Nanobody variants against phosphinothricin N-acetyltransferase

The surface covered by this nanobody lay where the N-terminal segment and first strand of a bacterial phosphinothricin N-acetyltransferase meet a loop, the helix that follows it and the end of a neighbouring helix. All structures and all gains or losses in binding were computed predictions, and none was checked by experiment.

Target sequence: MPLIRPSRDEDVTAITAIYRHHVLTGTGTFEIDPPSEADMASRRADVLSKGLPYLVVEDEGRVIGFAYCNWFKPRPAYRFSAEDSIYMAPDAHRKGMGRALLAELCTQAERAGVRKFLAVIGDSGNAGSIGVHTAVGFNHVGVLKSCGWKFDRWLDVVMMEKPLGAADSTAPQ

Starting nanobody (VHH, 115 residues): QLQLVESGGGLVQAGGSMRLSCAASRNILGYVMGWHRQAPGKQRELVAKIWDEETDYADSVKGRFTISRDNTKNTVYLQMNSLKVEDTAVYYCAARSLVELQVYWGQGTQVTVSS

The predicted pose of the binder on its target:
């Protein structure tokens, strides 16, 4: 049975491999050159230093996906608004694991004080990512047309959002 | 804390049909949902479980019972056909978290099958 848990230092190797696949083959990230394991460890440390969740889904001892969030932009005014990132291994066979992982990320980010999630989805043809975010309760905001270039074509960005916790009804702490 | 509320139980004649519902207090995307039953003087037993669209059934109910879910309503159903007197039990909705591995239980609904 799959398990969703906080990431550990030893997961970074598997996380890097999953992300490399998406960098090289997909539009869900606009990175072109896969980051090193050291780069990914540093990015994870930054997320954790802010008290934000960095999760994995493990199946039969193998990491089959990861998700995290970070400030929408690296500026303190965004410390309560986070962009989610979620990536599943290409051979993850169980349907619904991406939705479950994103739902748990929402829960843990809410506990960490995040008041809004923002999804920045590349490309408008990425029905899988759009569908996962919709199923978890994100709302469509809009489409930034032709703002990325990958695989010799222009790519759109689909923007979605989800309020968390008390949202904007109270001052955040 | 996930709360589960069962409904749809009652009295039914042998050979009849009944549908149970289980409403969850929040989305069920991170849970393996299931139905268990406990007949008088017996241990609670798994009847059916569902993850996404993958289902599993106890041998005693295969072909007669169908579990399904509606994620937009946070609800799980058990369709029970060709009911037998030995299906008489309290039926409990269960949700197993993939995060904590904790199981949440409903209060149960009585199903009585008369001959």
């Amino acid at each position: 049975m799959p398990l969703i848990r906080p990431s550990r230092d030893e997961d970074v190797t598997a996380i890097t491999a999953i992300y490399r696949h998406h960098v090289l083959t997909g539009t869900g990230t606009f990175e072109i050159d896969p980051p090193s394991e050291a780069d990914m460890a540093s990015r994870r440390a930054d997320v954790l230093s802010k008290g934000l969740p960095y999760l994995v889904v493990e199946d039969e001892g193998r990491v089959i996906g990861f998700a995290y969030c970070n400030w929408f932009k690296p500026r303190p005014a965004y410390r309560f608004s986070a962009e989610d990132s979620i990536y599943m291994a290409p051979d993850a066979h169980r349907k619904g694991m991406g939705r479950a992982l994103l739902a748990e990320l929402c829960t843990q980010a809410e506990r960490a004080g995040v008041r809004k999630f923002l999804a920045v989805i590349g490309d408008s043809g990425n029905a899988g990512s759009i569908g996962v975010h919709t199923a978890v309760g994100f709302n469509h905001v809009g489409v930034l047309k032709s703002c990325g270039w990958k695989f010799d074509r222009w790519l759109d960005v689909v923007m979605m959002e989800k309020p968390l916790g008390a949202a904007d009804s109270t001052a955040p702490q | 804390q996930l709360q589960l509320v069962e409904s749809g139980g009652g009295l039914v004649q042998a050979g009849g049909s009944m549908r149970l519902s289980c409403a969850a207090s929040r989305n069920i995307l991170g849970y393996v949902m299931g139905w268990h039953r406990q007949a008088p003087g017996k241990q609670r037993e798994l009847v059916a479980k569902i993850w996404d669209e993958e289902t599993d059934y106890a041998d005693s109910v295969k072909g007669r019972f169908t579990i399904s879910r509606d994620n937009t309503k946070n609800t799980v159903y058990l369709q029970m056909n060709s009911l037998k007197v030995e299906d008489t039990a309290v039926y409990y909705c269960a949700a197993r978290s993939l995060v904590e591995l904790q199981v949440y239980w409903g209060q149960g609904t009585q199903v009585t099958v008369s001959s």

Residues are numbered sequentially along each chain, with no antibody numbering scheme. Every edit was made in the binder and compared with the baseline, meaning the best design up to that point. The first baseline was the starting design, which could not be placed on the target with confidence.

Trial 1 made R96->Y in CDR3, exchanging a long, positively charged side chain of unknown contacts for a neutral aromatic one. Carrying this edit, the binder was predicted to interact more weakly with the target than the baseline did. The variant had no reliable placement either, so no particular contact could account for the loss. Binder R96 stayed.

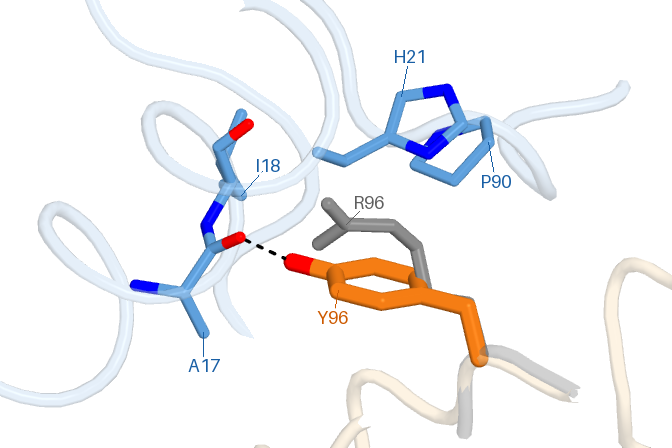
R96->Y near target A17, I18, H21 and P90, with the old binder laid onto the new pose, the old side chain in gray, the new one in orange and target residues in blue. These views use one predicted model apiece and draw its polar contacts as dashes; some don't hold up in repeat predictions, and the text doesn't count them.

Trial 2 made L101->I in CDR3, where the leucine's partners were unresolved. For this edit, predicted binding to the target was lower, and the leucine was kept. The isoleucine's contacts were also uncertain. The two residues are alike in size and hydrophobicity, but isoleucine branches closer to the backbone, so the position may have been sensitive to shape.

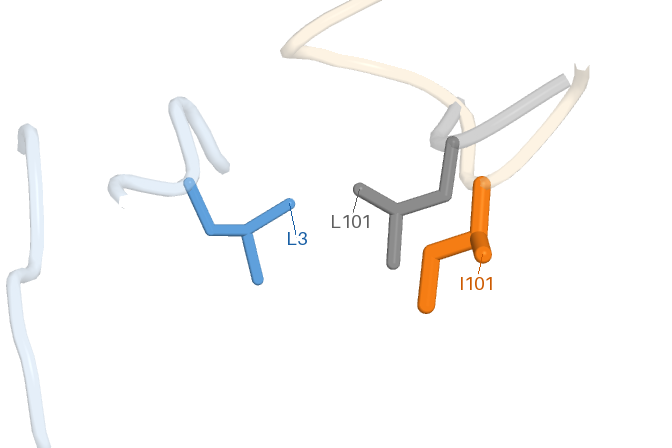
L101->I in the binder, shown with target L3.

Trial 3 made L98->D, putting a short acidic side chain in place of a CDR3 leucine with no established contacts. For binding to the target, the edit was computed to be detrimental, and it was dropped. No trustworthy pose emerged. If this position needed to lie against a nonpolar surface, aspartate would have been a poor fit, because stripping water from a carboxylate is costly.

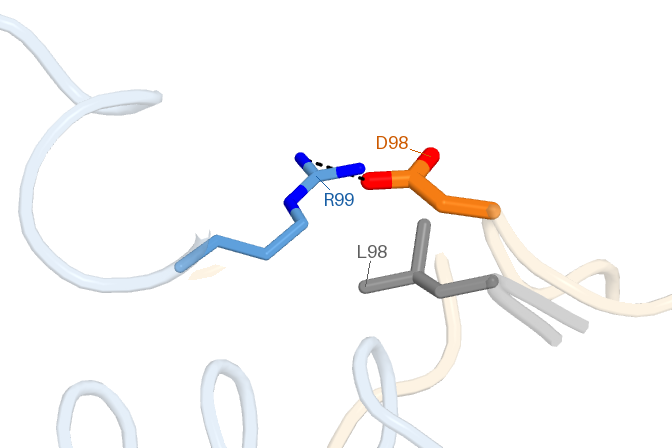
L98->D beside target R99, with the old binder laid onto the new pose.

Trial 4 made L98->Y, replacing the same leucine with a larger, aromatic residue. The variant was modelled as a worse binder than the baseline, so L98 remained. The tyrosine's position on the target was uncertain. Taken with the aspartate result, this suggested a preference for a moderately sized, wholly nonpolar side chain.

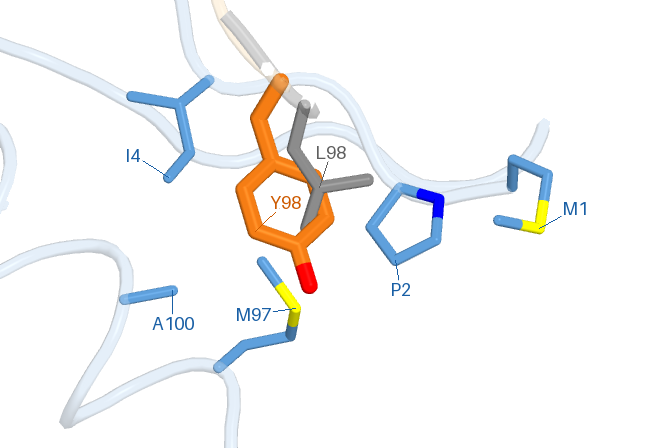
L98->Y in the binder, with target M1, P2, I4, M97 and A100.

Trial 5 made L29->V in CDR1, shortening a leucine whose contacts could not be assigned. The edit was predicted to make the nanobody bind the target worse and was not kept. The pose remained ambiguous. Valine is still hydrophobic but has less reach, which may have left it short of a surface that leucine could touch.

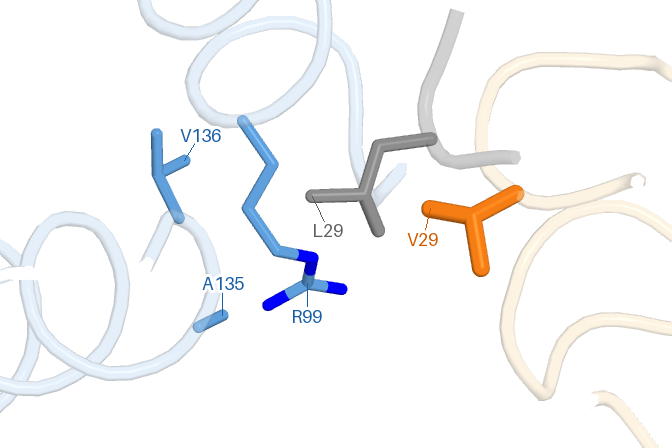
L29->V in the binder, with target R99, A135 and V136.

Trial 6 made W51->D in CDR2, trading a bulky indole with undetermined partners for a small carboxylate. In the prediction, the edit appeared detrimental to binding, and the tryptophan stayed. There was no dependable structure to explain this, although the loss of nonpolar surface and the added charge were both plausible causes.

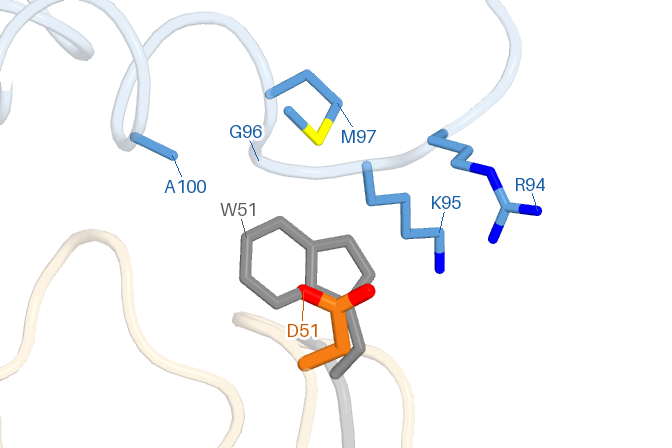
W51->D in the binder, with target R94, K95, G96, M97 and A100.

Trial 7 made W51->L, replacing the same tryptophan with a smaller aliphatic residue. With leucine there, the binder formed a computed interaction weaker than the baseline's, and the edit was discarded. Its placement was again unresolved. Hydrophobic character alone seemed insufficient at this position, perhaps because a branched side chain lacks the flat face of a ring.

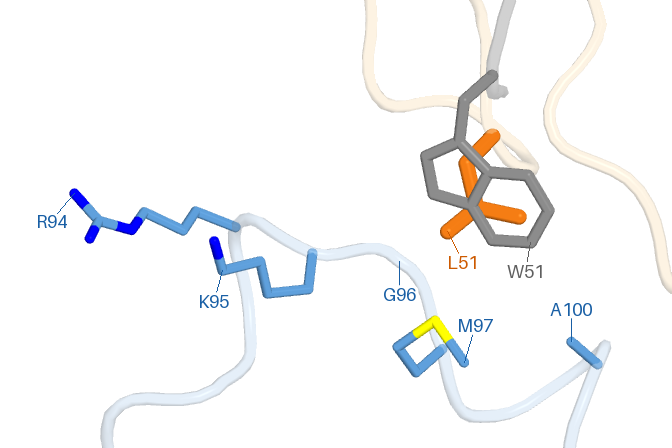
W51->L alongside target R94, K95, G96, M97 and A100.

Trial 8 made W51->F, exchanging that tryptophan's fused rings for a single phenyl ring. For this edit, predicted binding was higher, and the variant became the baseline. The nanobody now took a credible pose, with its F51 resting against target G96 and M97, where the loop runs into the helix. Glycine leaves the backbone exposed to a flat ring, and methionine offers a pliable nonpolar neighbour. Phenylalanine probably supplied the face that leucine and aspartate lacked while fitting more easily than tryptophan.

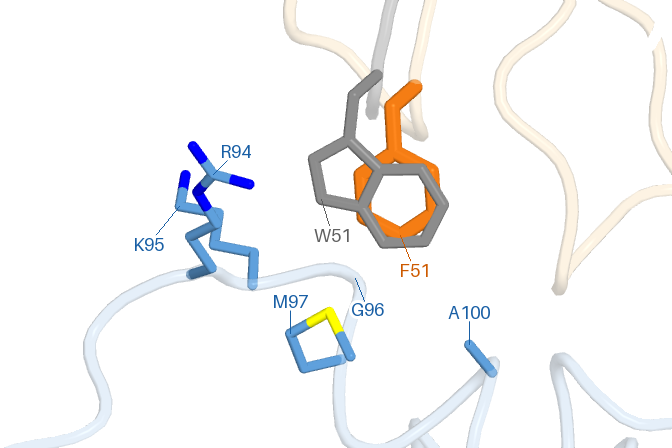
W51->F alongside target R94, K95, G96, M97 and A100.

Trial 9 made F51->S, substituting a small polar residue for the ring that lay on target G96 and M97. For predicted binding, the edit was strongly detrimental, and F51 was retained. The serine variant could no longer be placed reliably. Serine could have covered little of that surface, which supported the idea that the ring helped to anchor the nanobody.

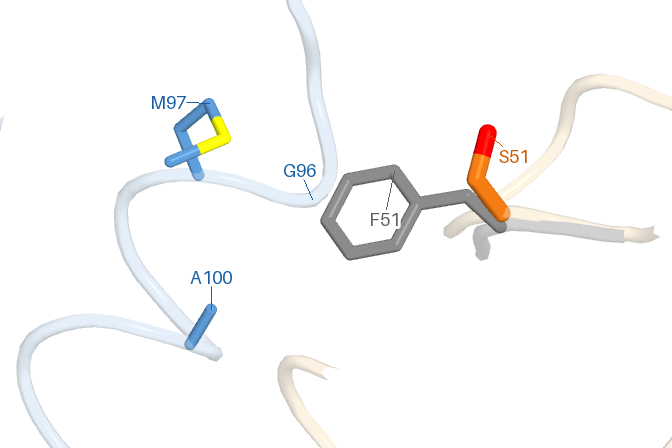
F51->S near target G96, M97 and A100, with the variant laid onto the earlier design's pose.

Trial 10 made G30->V in CDR1, where the glycine only grazed target A100. The variant was predicted to be a far better binder than the baseline and replaced it, carrying W51->F + G30->V forward. Binder V30 sat against target A100 on the helix, while elsewhere binder V99 lost its contact with target I4. An alanine leaves room on a helix surface, and valine probably filled that room with nonpolar atoms. Replacing glycine may also have made CDR1 less flexible.

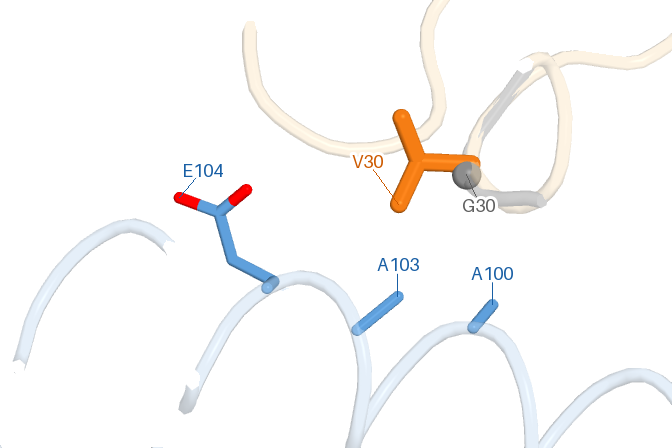
G30->V in the binder, with target A100, A103 and E104.

Trial 11 made L98->Y on this new baseline. Here the leucine nestled against target M1 and M97, and its backbone was hydrogen-bonded to the backbone of target I4. The edit made the nanobody bind far worse in the model and was rejected. The variant had no well-defined pose. A longer, rigid ring with a polar tip may have been unable to occupy the leucine's space without pulling the main chain away from the target strand. Tyrosine had thus been disfavored here in both backgrounds.

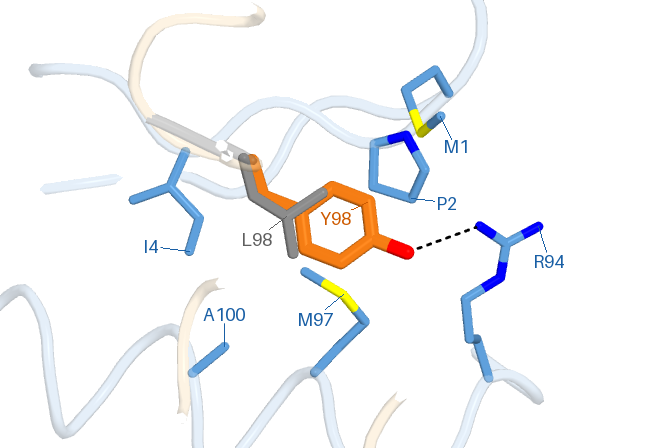
L98->Y in the binder, with target M1, P2, I4, R94, M97 and A100.

Trial 12 made E100->D in CDR3, shortening a glutamate that had no persistent contact with the target. The edit appeared beneficial to computed binding, and the baseline became W51->F + G30->V + E100->D. The aspartate had no persistent contact either, so the contacts did not explain the gain. Since the charge was unchanged, an effect on the conformation of CDR3 was one possibility.

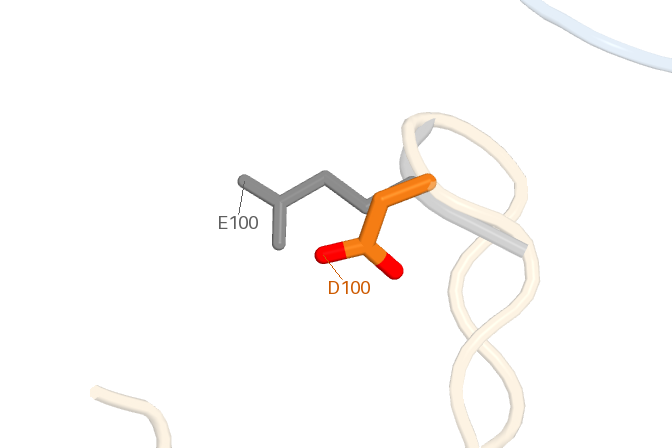
E100->D in the binder, with no target residue close enough to be drawn.

Trial 13 made E54->D in CDR2, where the glutamate lay against target R94 and formed a salt bridge with it. Carrying the aspartate, the binder had a predicted interaction that roughly matched the baseline's, and E54 was kept. The shorter side chain lost its hold on the target, but binder E53 gained a salt bridge with target K95. One ion pair may have compensated for the other, as neighbouring acidic residues faced neighbouring basic ones.

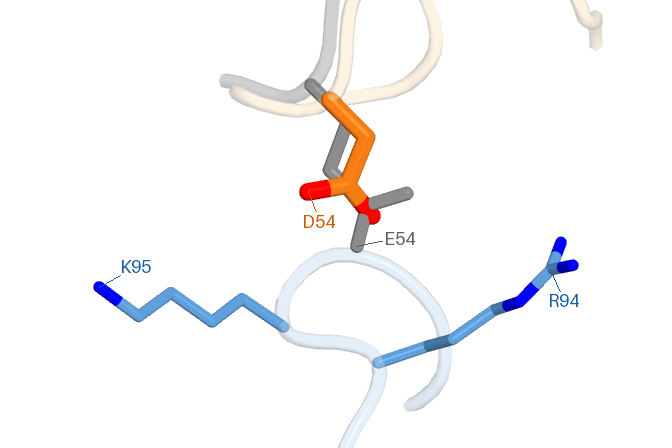
E54->D in the binder, with target R94 and K95.

Trial 14 made R26->Y in CDR1, where the arginine sat close to another positive charge, target R111. For this edit, modelled binding was about steady, and the baseline was unchanged. The tyrosine removed the pairing of like charges but found no lasting partner. Any repulsion was perhaps already softened by water, leaving little to gain from its removal.

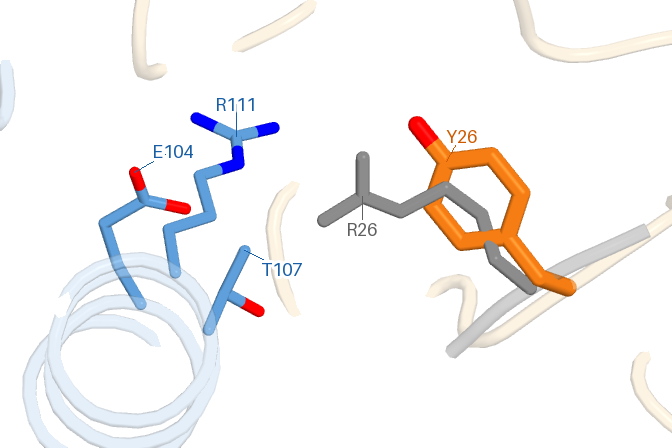
R26->Y in the binder, with target E104, T107 and R111.

Trial 15 made F51->Y, adding a hydroxyl to the ring that in this baseline touched target R94, G96 and M97. For binding to the target, the edit was predicted to be severely detrimental, so F51 stayed. The tyrosine kept only the contact with target M97. Its hydroxyl may have lacked room or a hydrogen-bonding partner, shifting the ring off the loop. Like tryptophan, tyrosine is larger than phenylalanine and carries a polar group, so both results were consistent with a snug, nonpolar site.

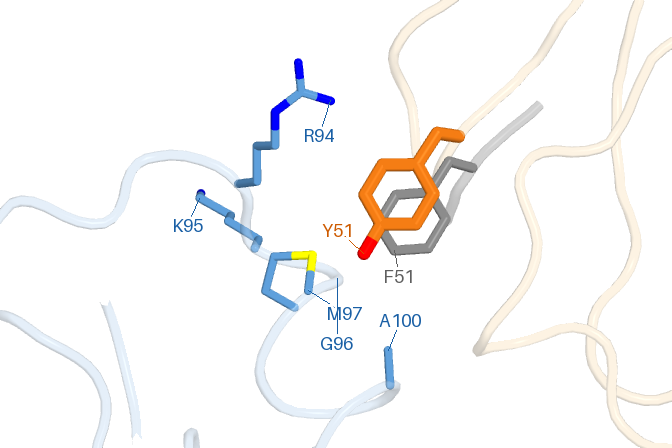
F51->Y alongside target R94, K95, G96, M97 and A100.

Trial 16 made D56->E in CDR2, lengthening an aspartate that did not consistently touch the target. The variant was computed to be about as good a binder as the baseline and was not adopted. The glutamate did not engage the target either, and keeping the same charge away from the interface probably changed little.

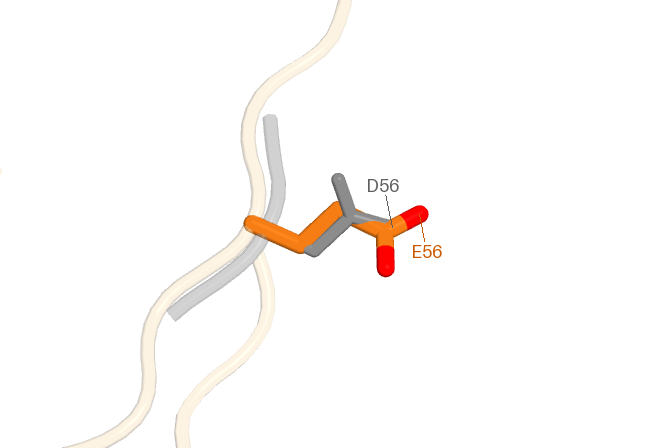
D56->E in the binder, with no target residue near enough to be shown.

Trial 17 made R96->E, reversing the charge of a CDR3 residue that leaned on target M1. The edit appeared largely inconsequential for predicted binding, and R96 was retained. Glutamate lay against target M1 as well, suggesting that the contact relied on the flexible aliphatic stem common to both residues more than on charge. Tyrosine lacks such a stem, which might explain its result in trial 1, although that was in a different background with an uncertain pose.

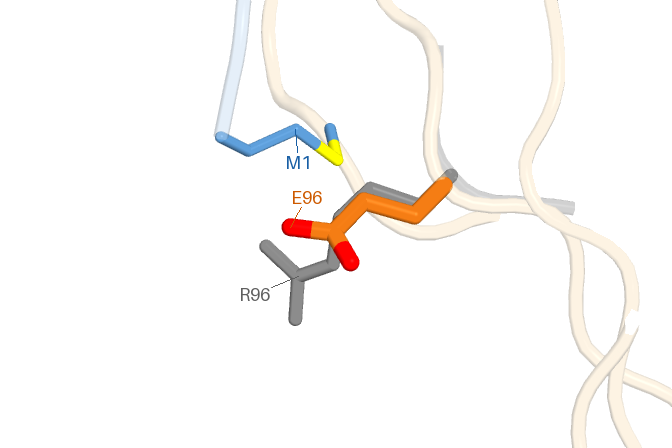
R96->E in the binder, shown with target M1.

The best design overall carried W51->F + G30->V + E100->D. It was predicted to bind far better than the starting design, and its interface was modelled with moderate confidence.

Final sequence: QLQLVESGGGLVQAGGSMRLSCAASRNILVYVMGWHRQAPGKQRELVAKIFDEETDYADSVKGRFTISRDNTKNTVYLQMNSLKVEDTAVYYCAARSLVDLQVYWGQGTQVTVSS

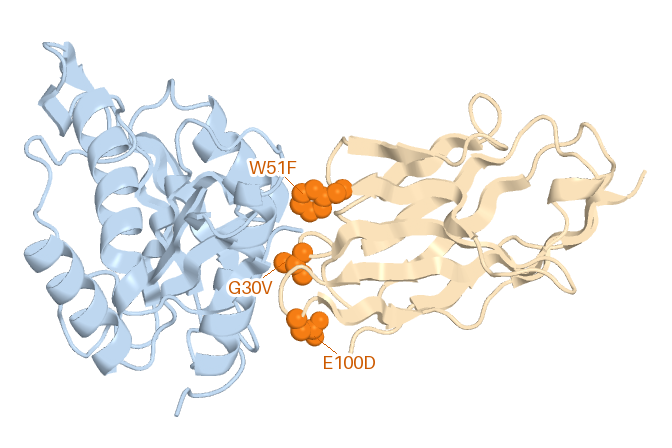
The whole final complex, with the target in pale blue, the binder in pale orange and the side chains that differ from the start as orange spheres.

In that model, CDR1 covered the helices, with binder L29 on target A103 and V136 and binder V30 on target A100 and E104. CDR2 held the loop and the start of the helix: binder F51 lay on target R94, G96 and M97, while binder D52 and E54 formed salt bridges with target R99 and R94, respectively. At the target's N-terminus, binder L98 touched target M1 and I4 and kept its backbone hydrogen bond to the latter. Binder V32 and R96 also met target M1, binder L101 met target L3, and binder V99 reached across to target E104.

For this target, the predictions favored closely fitted nonpolar side chains with acidic residues beside the basic loop. On the binder, that meant phenylalanine at 51, a compact hydrophobic residue such as valine at 30, and leucine at 98, as well as at 29 and 101, where the evidence came only from variants without a reliable pose. Aspartate was preferred to glutamate at 100 for no evident structural reason, while 26, 54, 56 and 96 each tolerated a substitution without benefit. The predictions argued against smaller, larger or more polar replacements for F51, aspartate or tyrosine at 98, and, in the starting background, tyrosine at 96 or β-branched substitutes for L29 and L101.